User: What chemical problem does a binder face on this bacterial GNAT family N-acetyltransferase?

Model: The site mixes helices with loops and puts charged and polar groups beside nonpolar ones. A minibinder must cover the greasy surface while replacing the water it strips from the rest. All structures and binding outcomes here are computed, not measured.

User: Here are the sequences.

Target: MTSTLTTSTLPTSTLTTSTLSTTESTVDRERAVAALVTAFSTDPVIRWLYPDPDRYLSFFPRLVGLLGGDAFAAGTAEVSPDHTGVALWVAPDVASDDDAVAALFEESIDSCRSHAVMALLEQVVTHHPAGPVWYLPFIGVDPLVQGRGVGSRLLAAGLARADRDGLPAYLEASTPRNRALYLRHGFDVVGELRADDSPPLWPMLRLPRKDPER

Starting binder: MDKEELKKSDGFAKRVGDASFSLHPWDEEKIGIIIKYGDVVIWFPIKNWKDLSFEELVEKAEELVEELKEE

Modelled complex:
């Protein structure tokens, strides 16, 4: 039995990505994306999108870039110093490129599942608040440091920014554990999204808090 | 830890000097090894991991880390 010989066939997108050797800012973004790849590898909604690990490794980083990549250029990504925790806070004036996300899914999702995935995407788009919000598409913590409050600190940093702006924060929770975390930080569940056999997503909204000096 | 505990976790991770690896089960047949060393991140999918014990998976990951560190 020689099944372990097949492990040498993987092309690693992060080691061989053309951008690692070219720019300093690309390296920082690449480390942050790597942390999210590590953190989301067991996420039930992402697993439903990409049940095959080769597809996950190839396409999830591009999804991160489309939904959360503006946080890097805008300076609104919260990243721990060792890059083990990442929260991609998207500013209220940034619109998502829903057509680009749909195009990525058409490229990356098997045609037999495309209807279900597009139906879930339509619900996500439809439920996104119409007014300005601080949006959190991705927050993740490397397993090495889970249970040490890193995620809570990254969440709180973005929420403090939302409070200073007087604006709500919005996200879609993908697990009951993360939903509980968001509830403790003042989010309320405002829906439940499902398509076909997908696991649930819970859109959650947090209204801004008044100046805490009172 | 054993493989049943691994399947129920968010992933097993371990430091190896100035590098680290993590083990991420995808399904009953496939597991991923993610190695981080400086600015380098490498992913190794392992198919048919049912034929390997947890200890063998950790040893494989440690060997890959050492190979990455070598010139």
């Amino acid at each position: 039995m020689t099944s372990t010989l097949t492990t040498s066939t993987l092309p690693t997108s992060t080691l061989t990505t053309s951008t690692l050797s070219t720019t300093e800012s690309t390296v920082d973004r690449e480390r942050a994306v790597a942390a999210l790849v590590t953190a989301f590898s067991t996420d039930p909604v992402i697993r439903w999108l990409y049940p095959d690990p080769d597809r996950y490794l190839s396409f999830f980083p591009r999804l991160v870039g489309l939904l959360g990549g503006d946080a890097f250029a805008a300076g609104t990504a919260e990243v721990s110093p060792d890059h083990t925790g990442v929260a991609l806070w998207v500013a209220p004036d940034v619109a998502s490129d829903d057509d680009a996300v749909a195009a990525l899914f058409e490229e990356s999702i098997d045609s037999c599942r495309s209807h279900a995935v597009m139906a879930l995407l339509e619900q996500v788009v439809t439920h996104h608040p119409a007014g300005p919000v601080w949006y959190l598409p991705f927050i993740g913590v490397d397993p090495l440091v889970q249970g040490r409050g890193v995620g809570s600190r990254l969440l709180a940093a973005g929420l403090a920014r939302a409070d200073r702006d007087g604006l709500p924060a919005y996200l879609e929770a993908s697990t009951p554990r993360n939903r509980a975390l968001y509830l403790r930080h003042g989010f309320d569940v405002v829906g439940e999204l499902r398509a076909d056999d997908s696991p649930p997503l819970w859109p959650m909204l947090r209204l801004p808090r008044k100046d805490p000096e009172r | 830890m054993d493989k049943e505990e691994l399947k129920k976790s968010d992933g097993f991770a371990k430091r190896v000097g100035d590098a680290s690896f993590s083990l991420h089960p995808w399904d009953e047949e496939k597991i991923g090894i993610i190695i981080k060393y400086g600015d380098v991140v490498i992913w190794f999918p392992i198919k048919n991991w049912k034929d390997l014990s947890f200890e063998e998976l950790v040893e494989k990951a440690e060997e890959l880390v050492e190979e990455l560190k070598e010139e």

What do Trp43Met and Phe44Tyr do in the binder's fourth strand?

Model: They bring a predicted gain and form the working design. The start has no reliable placement on the target, whereas Met43 now rests against target Pro53. Tyr44 finds no lasting partner. Flexible methionine may fit better than bulky tryptophan, but neither edit is tested alone.

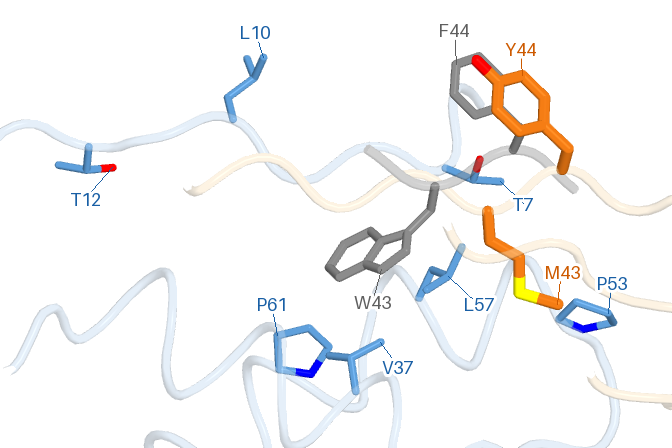
Trp43Met and Phe44Tyr near target Pro53 and Leu57, with old side chains gray, new ones orange and target residues blue. These views use one predicted model apiece and draw its polar contacts as dashes; the text goes by what most predictions agree on, which may be fewer bonds.

User: What about Asp39Asn, in a loop?

Model: Predicted binding is about the same, so the edit is dropped. Aspartate grazes target Glu30 and Arg31; neutral asparagine leans on Arg31 as the binder shifts.

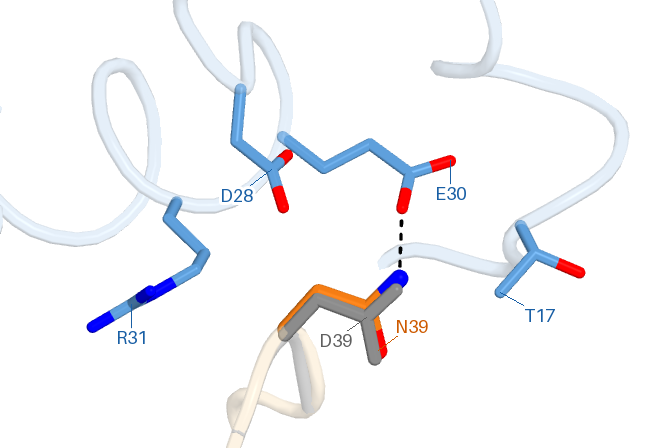
Asp39Asn near target Glu30 and Arg31, with the old binder overlaid on the new pose.

User: And reversing the charge with Asp39Lys?

Model: The calculation again shows little change. The pose moves and lysine forms a salt bridge with target Asp28, perhaps too exposed to water to count for much. Asp39 stays.

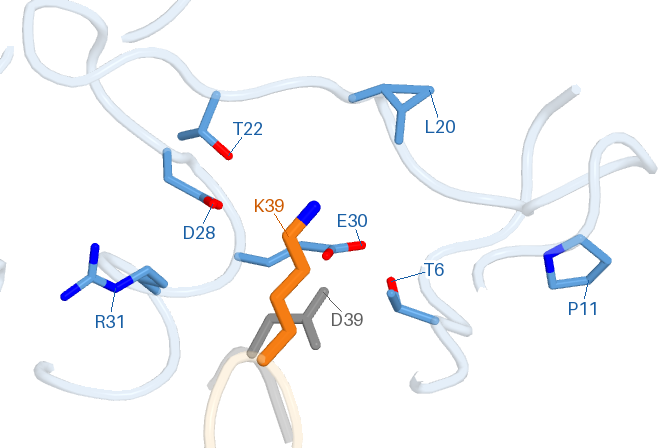
Asp39Lys near target Asp28, Glu30 and Arg31.

User: What does Pro45Val do in the fourth strand?

Model: Predicted binding is stronger, and Val45 joins the working design. Proline has no consistent contact, but valine meets target Pro53, and in the shifted pose binder Ile46 and Lys60 reach target Leu5. Valine suits strands and restores a backbone NH, which may also help.

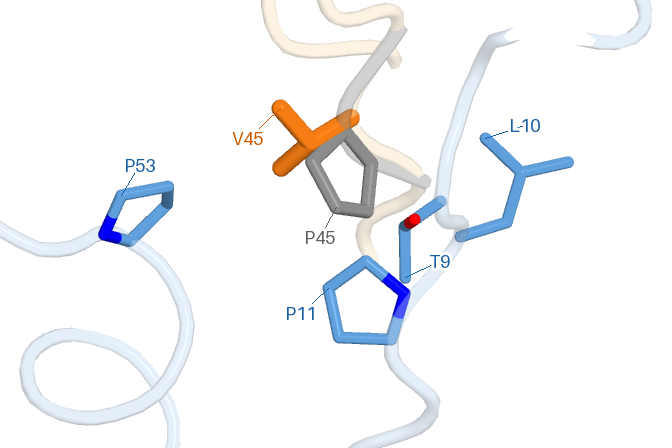
Pro45Val near target Leu10 and Pro53, with the old binder overlaid on the new pose.

User: How about Asp10Asn, Lys14Arg and Ile34Val?

Model: Together they give a predicted loss and are discarded. Binder loop residue 10 hydrogen-bonds to target Gln146 but gives up its salt bridge with Arg177. Binder positions 14 and 34 remain marginal. The pose moves, and binder His24 loses its hydrogen bond to target Ser41, so the lost charge is only one possible cause.

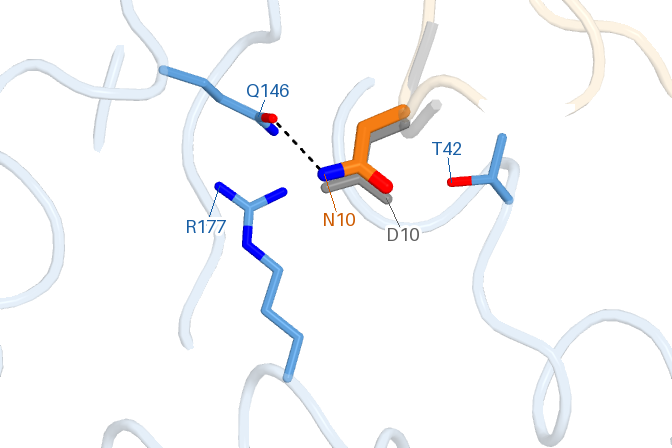
Asp10Asn near target Thr42, Gln146 and Arg177.

User: And Lys14Phe with Val45Ile?

Model: This pair is disfavored and is not kept. Phe14, like lysine, only brushes target Leu144, and Ile45 still meets target Pro53. Binder Ile46 and Lys60 lose target Leu5, but the contacts don't reveal which edit is responsible.

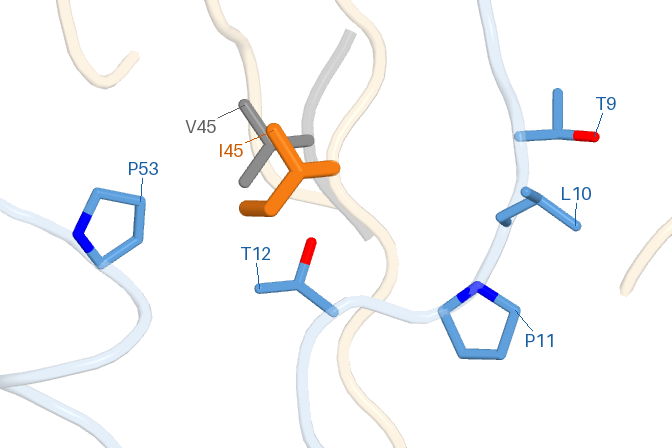
Val45Ile near target Leu10 and Pro53.

User: What happens with Lys30Glu in the third strand?

Model: The prediction hardly moves, so Lys30 stays. Lysine only skims target Pro53, and glutamate has no regular partner, suggesting there is little to lose.

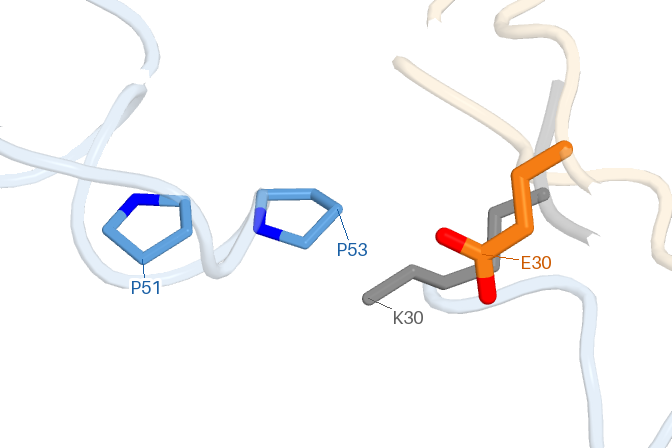
Lys30Glu near target Pro51 and Pro53.

User: What about Ser20Leu, Trp26Asn and Lys47His?

Model: The predicted loss is large, and the design is dropped. It has no dependable pose. Binder Ser20 and Lys47 contribute little beforehand, whereas Trp26, in the second strand, lies against target Arg47, Pro51, Pro53 and Tyr56. Removing that broad ring is the likeliest cause, though not an isolated one.

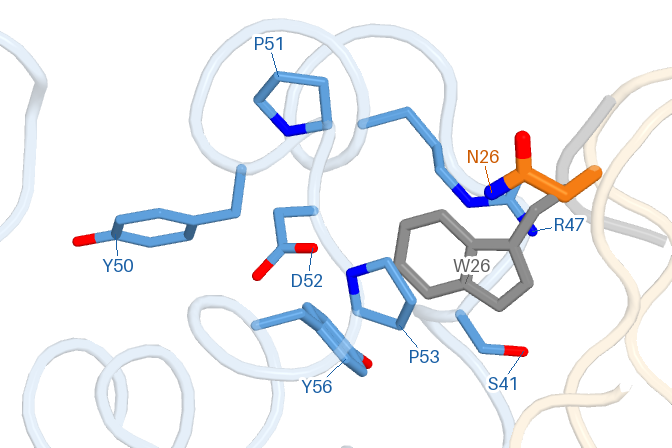
Trp26Asn, overlaid on the earlier pose, near target Arg47, Pro51, Pro53 and Tyr56.

User: And Asp39Phe with Tyr44Ile?

Model: Predicted binding is level, and neither is kept. Phe39 removes a negative charge near target Glu30 and touches Val27 and Arg31, while Ile44 just reaches target Ser8. Binder Ile46 and Lys60 lose target Leu5, possibly offsetting any benefit.

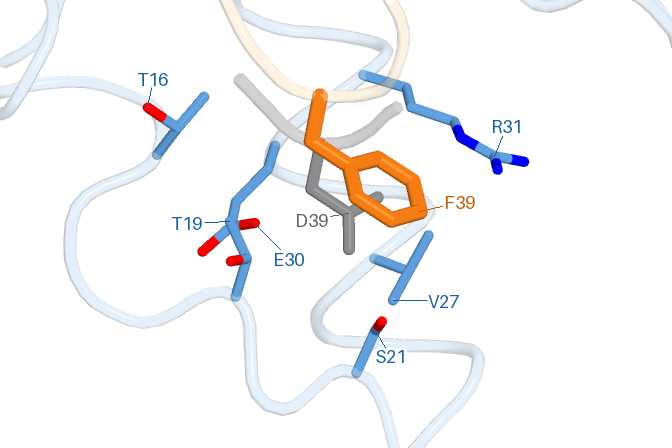
Asp39Phe near target Val27, Glu30 and Arg31.

User: What do Asp10Thr, Asp39Lys and Ile42Gln do?

Model: The calculation favors them, and all three enter the working design. Thr10 hydrogen-bonds to target Gln146 but lacks the bridge to Arg177. Lys39 trades repulsion from target Glu30 for pairing with Asp28. In the shifted pose, Gln42 lies along target Thr7 and Thr9, where isoleucine only grazes Thr12 and Ser13. Lys39 alone made no difference earlier, so it cannot simply take the credit.

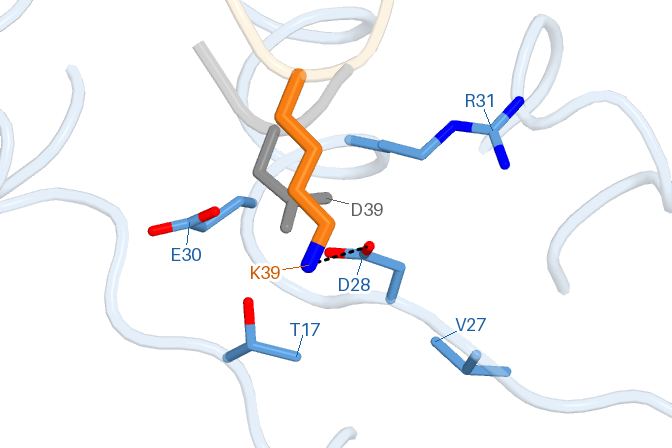
Asp39Lys near target Asp28, Glu30 and Arg31.

User: How do Ser22Leu, Tyr44Lys and Leu64Asp fare?

Model: Predicted binding is weaker, so they are set aside. Leu22 gains target Pro143, but binder Tyr44 and Leu64, the latter in the second helix, both cover target Leu5 in the working design. Their charged replacements largely let go, and the pose shifts. Charges probably make poor neighbors for that leucine.

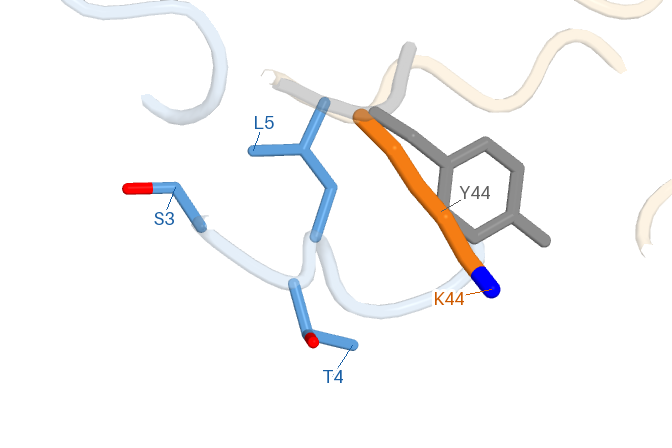
Tyr44Lys near target Ser3, Thr4 and Leu5, with the old binder overlaid on the new pose.

User: And Ala13Val, Val45Ala and Lys47Ile?

Model: They cause a large predicted loss and are discarded. Val13 keeps alanine's contacts with target Pro143 and Leu144. Ala45, however, loses target Pro53 and a backbone hydrogen bond to Thr6, while Ile47 loses backbone bonds to target Ser3 and Thr4. The fourth strand appears to unpair from the target's N-terminal stretch as the binder moves.

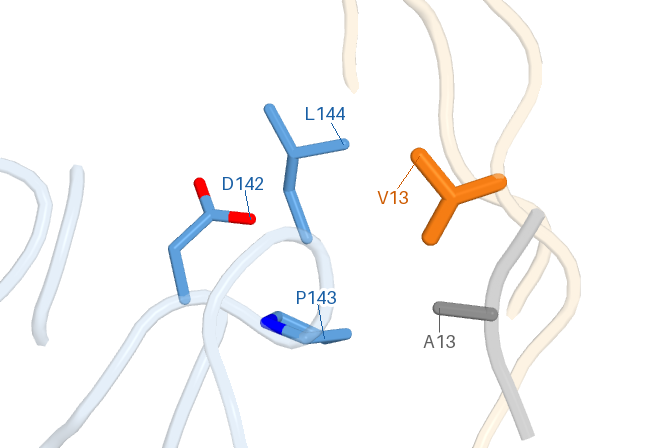
Ala13Val near target Asp142, Pro143 and Leu144.

User: What about His24Asn, Ile34Pro and Lys36Leu?

Model: This set is strongly disfavored and goes no further. Asn24 keeps the hydrogen bond to target Ser41, and Pro34 touches target Thr38. Leu36 forfeits lysine's salt bridge with target Asp142 and its contact with Ala34, and binder Met43 leaves target Pro53. Both the lost charge and a proline disturbing the third strand are plausible causes.

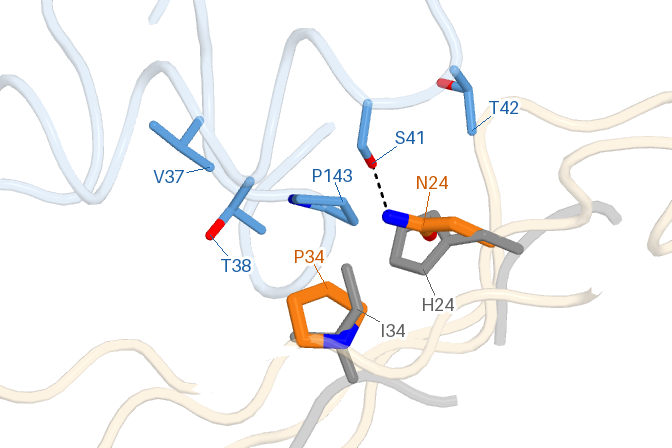
His24Asn and Ile34Pro near target Val37, Thr38, Ser41 and Thr42.

User: And Ser22Thr, His24Val and Lys30Arg?

Model: A predicted gain carries all three into the working design. Thr22 reaches target Thr38 and Pro143, where serine only skims Thr38. Val24 stays against target Ser41 without histidine's hydrogen bond, and Arg30 turns a faint contact with target Asp52 into a salt bridge. Threonine and valine also suit a strand, but the contributions cannot be separated.

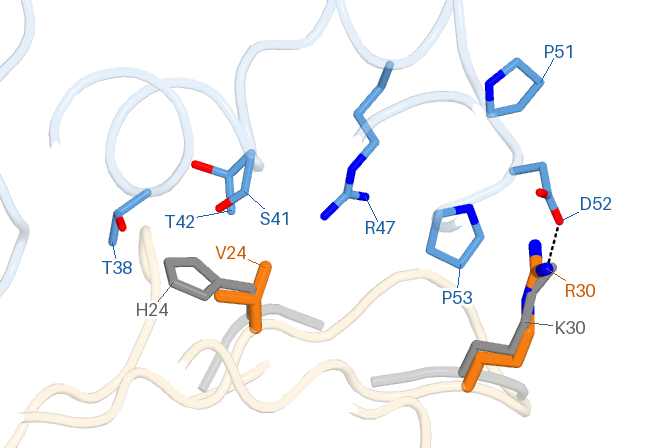
His24Val and Lys30Arg near target Ser41, Asp52 and Pro53.

User: What do Thr10Asp and Leu52Tyr do?

Model: Predicted binding is stronger, and the working design takes both. The restored Asp10 pairs with target Arg177 and hydrogen-bonds to Thr42 as well as Gln146. Binder loop residue Tyr52 only brushes the target's N-terminus, where leucine rests on Met1 and Ser3. That points to aspartate, without proving it.

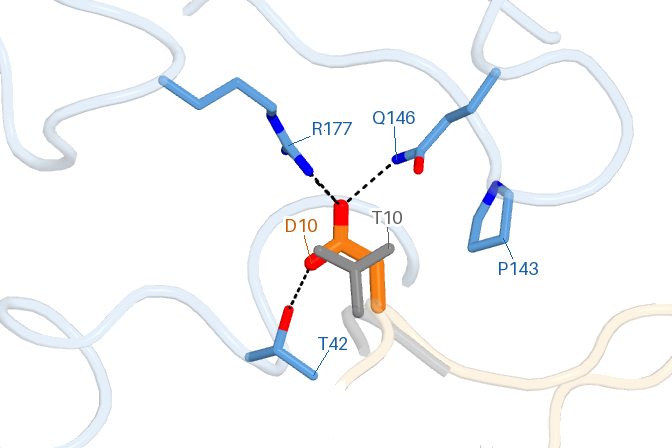
Thr10Asp near target Thr42, Gln146 and Arg177.

User: How about Lys69Leu in the second helix?

Model: The calculation is essentially indifferent, so lysine stays. Neither side chain holds a contact with the target.

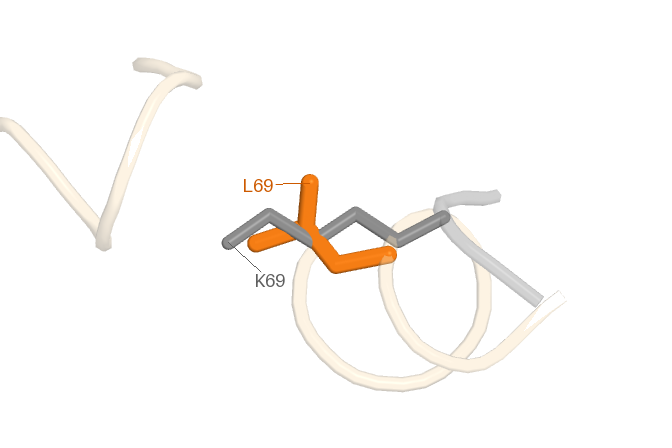
Lys69Leu, with the old binder overlaid on the new pose and no target residue close enough to draw.

User: And Gly11Ser with Ile34Leu?

Model: Predicted binding is about unchanged, and they are left out. Ser11 remains peripheral, while Leu34 sits more firmly on target Thr38 than isoleucine does. Binder Asp10 loses its hydrogen bonds to target Thr42 and Gln146, which may cancel any benefit.

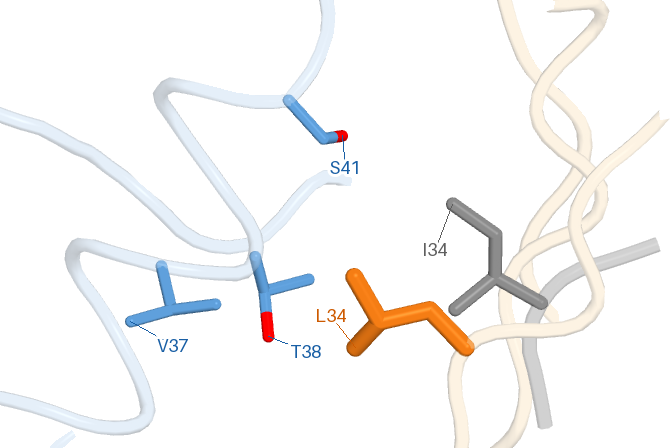
Ile34Leu near target Val37, Thr38 and Ser41.

User: Which design is best overall?

Model: It is the working design reached with Thr10Asp and Leu52Tyr, which has a confidently modelled interface and a large predicted gain over the start.

Final binder: MDKEELKKSDGFAKRVGDASFTLVPWDEERIGIIIKYGKVVQMYVIKNWKDYSFEELVEKAEELVEELKEE

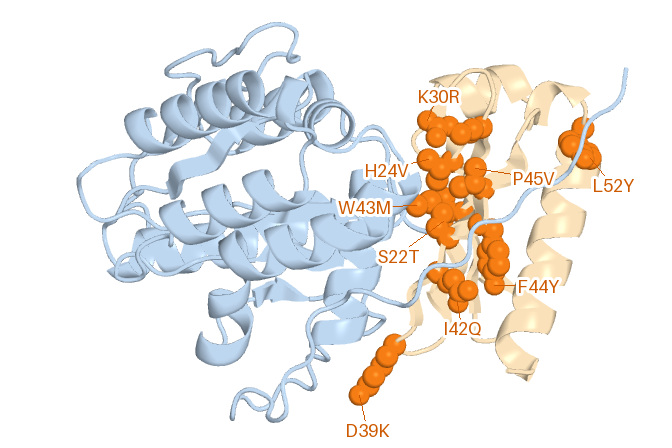
The final complex, with the target pale blue, the binder pale orange and side chains that differ from the start as orange spheres.

User: So what does this target want from a binder?

Model: The predictions favor nonpolar cover around target Pro53: a broad aromatic at binder position 26, which also reaches target Arg47 and Tyr56, with methionine at 43 and valine at 45. Compact side chains suit the other faces, with binder Ala13 against target Pro143 and Leu144, Thr22 against Thr38, and Val24 against Ser41.

The favored design also matches charges: binder Asp10 with target Arg177, Arg15 with Asp82, Arg30 with Asp52, and Lys36 with Asp142. Binder Lys39 pairs with target Asp28, though that position tolerates varied chemistry.

The predictions argue against shrinking binder Trp26 or Val45, putting proline in the binding strands, removing the charge at binder position 36, or placing charges at binder positions 44 and 64 beside target Leu5. Most of these preferences come from grouped edits, so they are inferences about individual residues.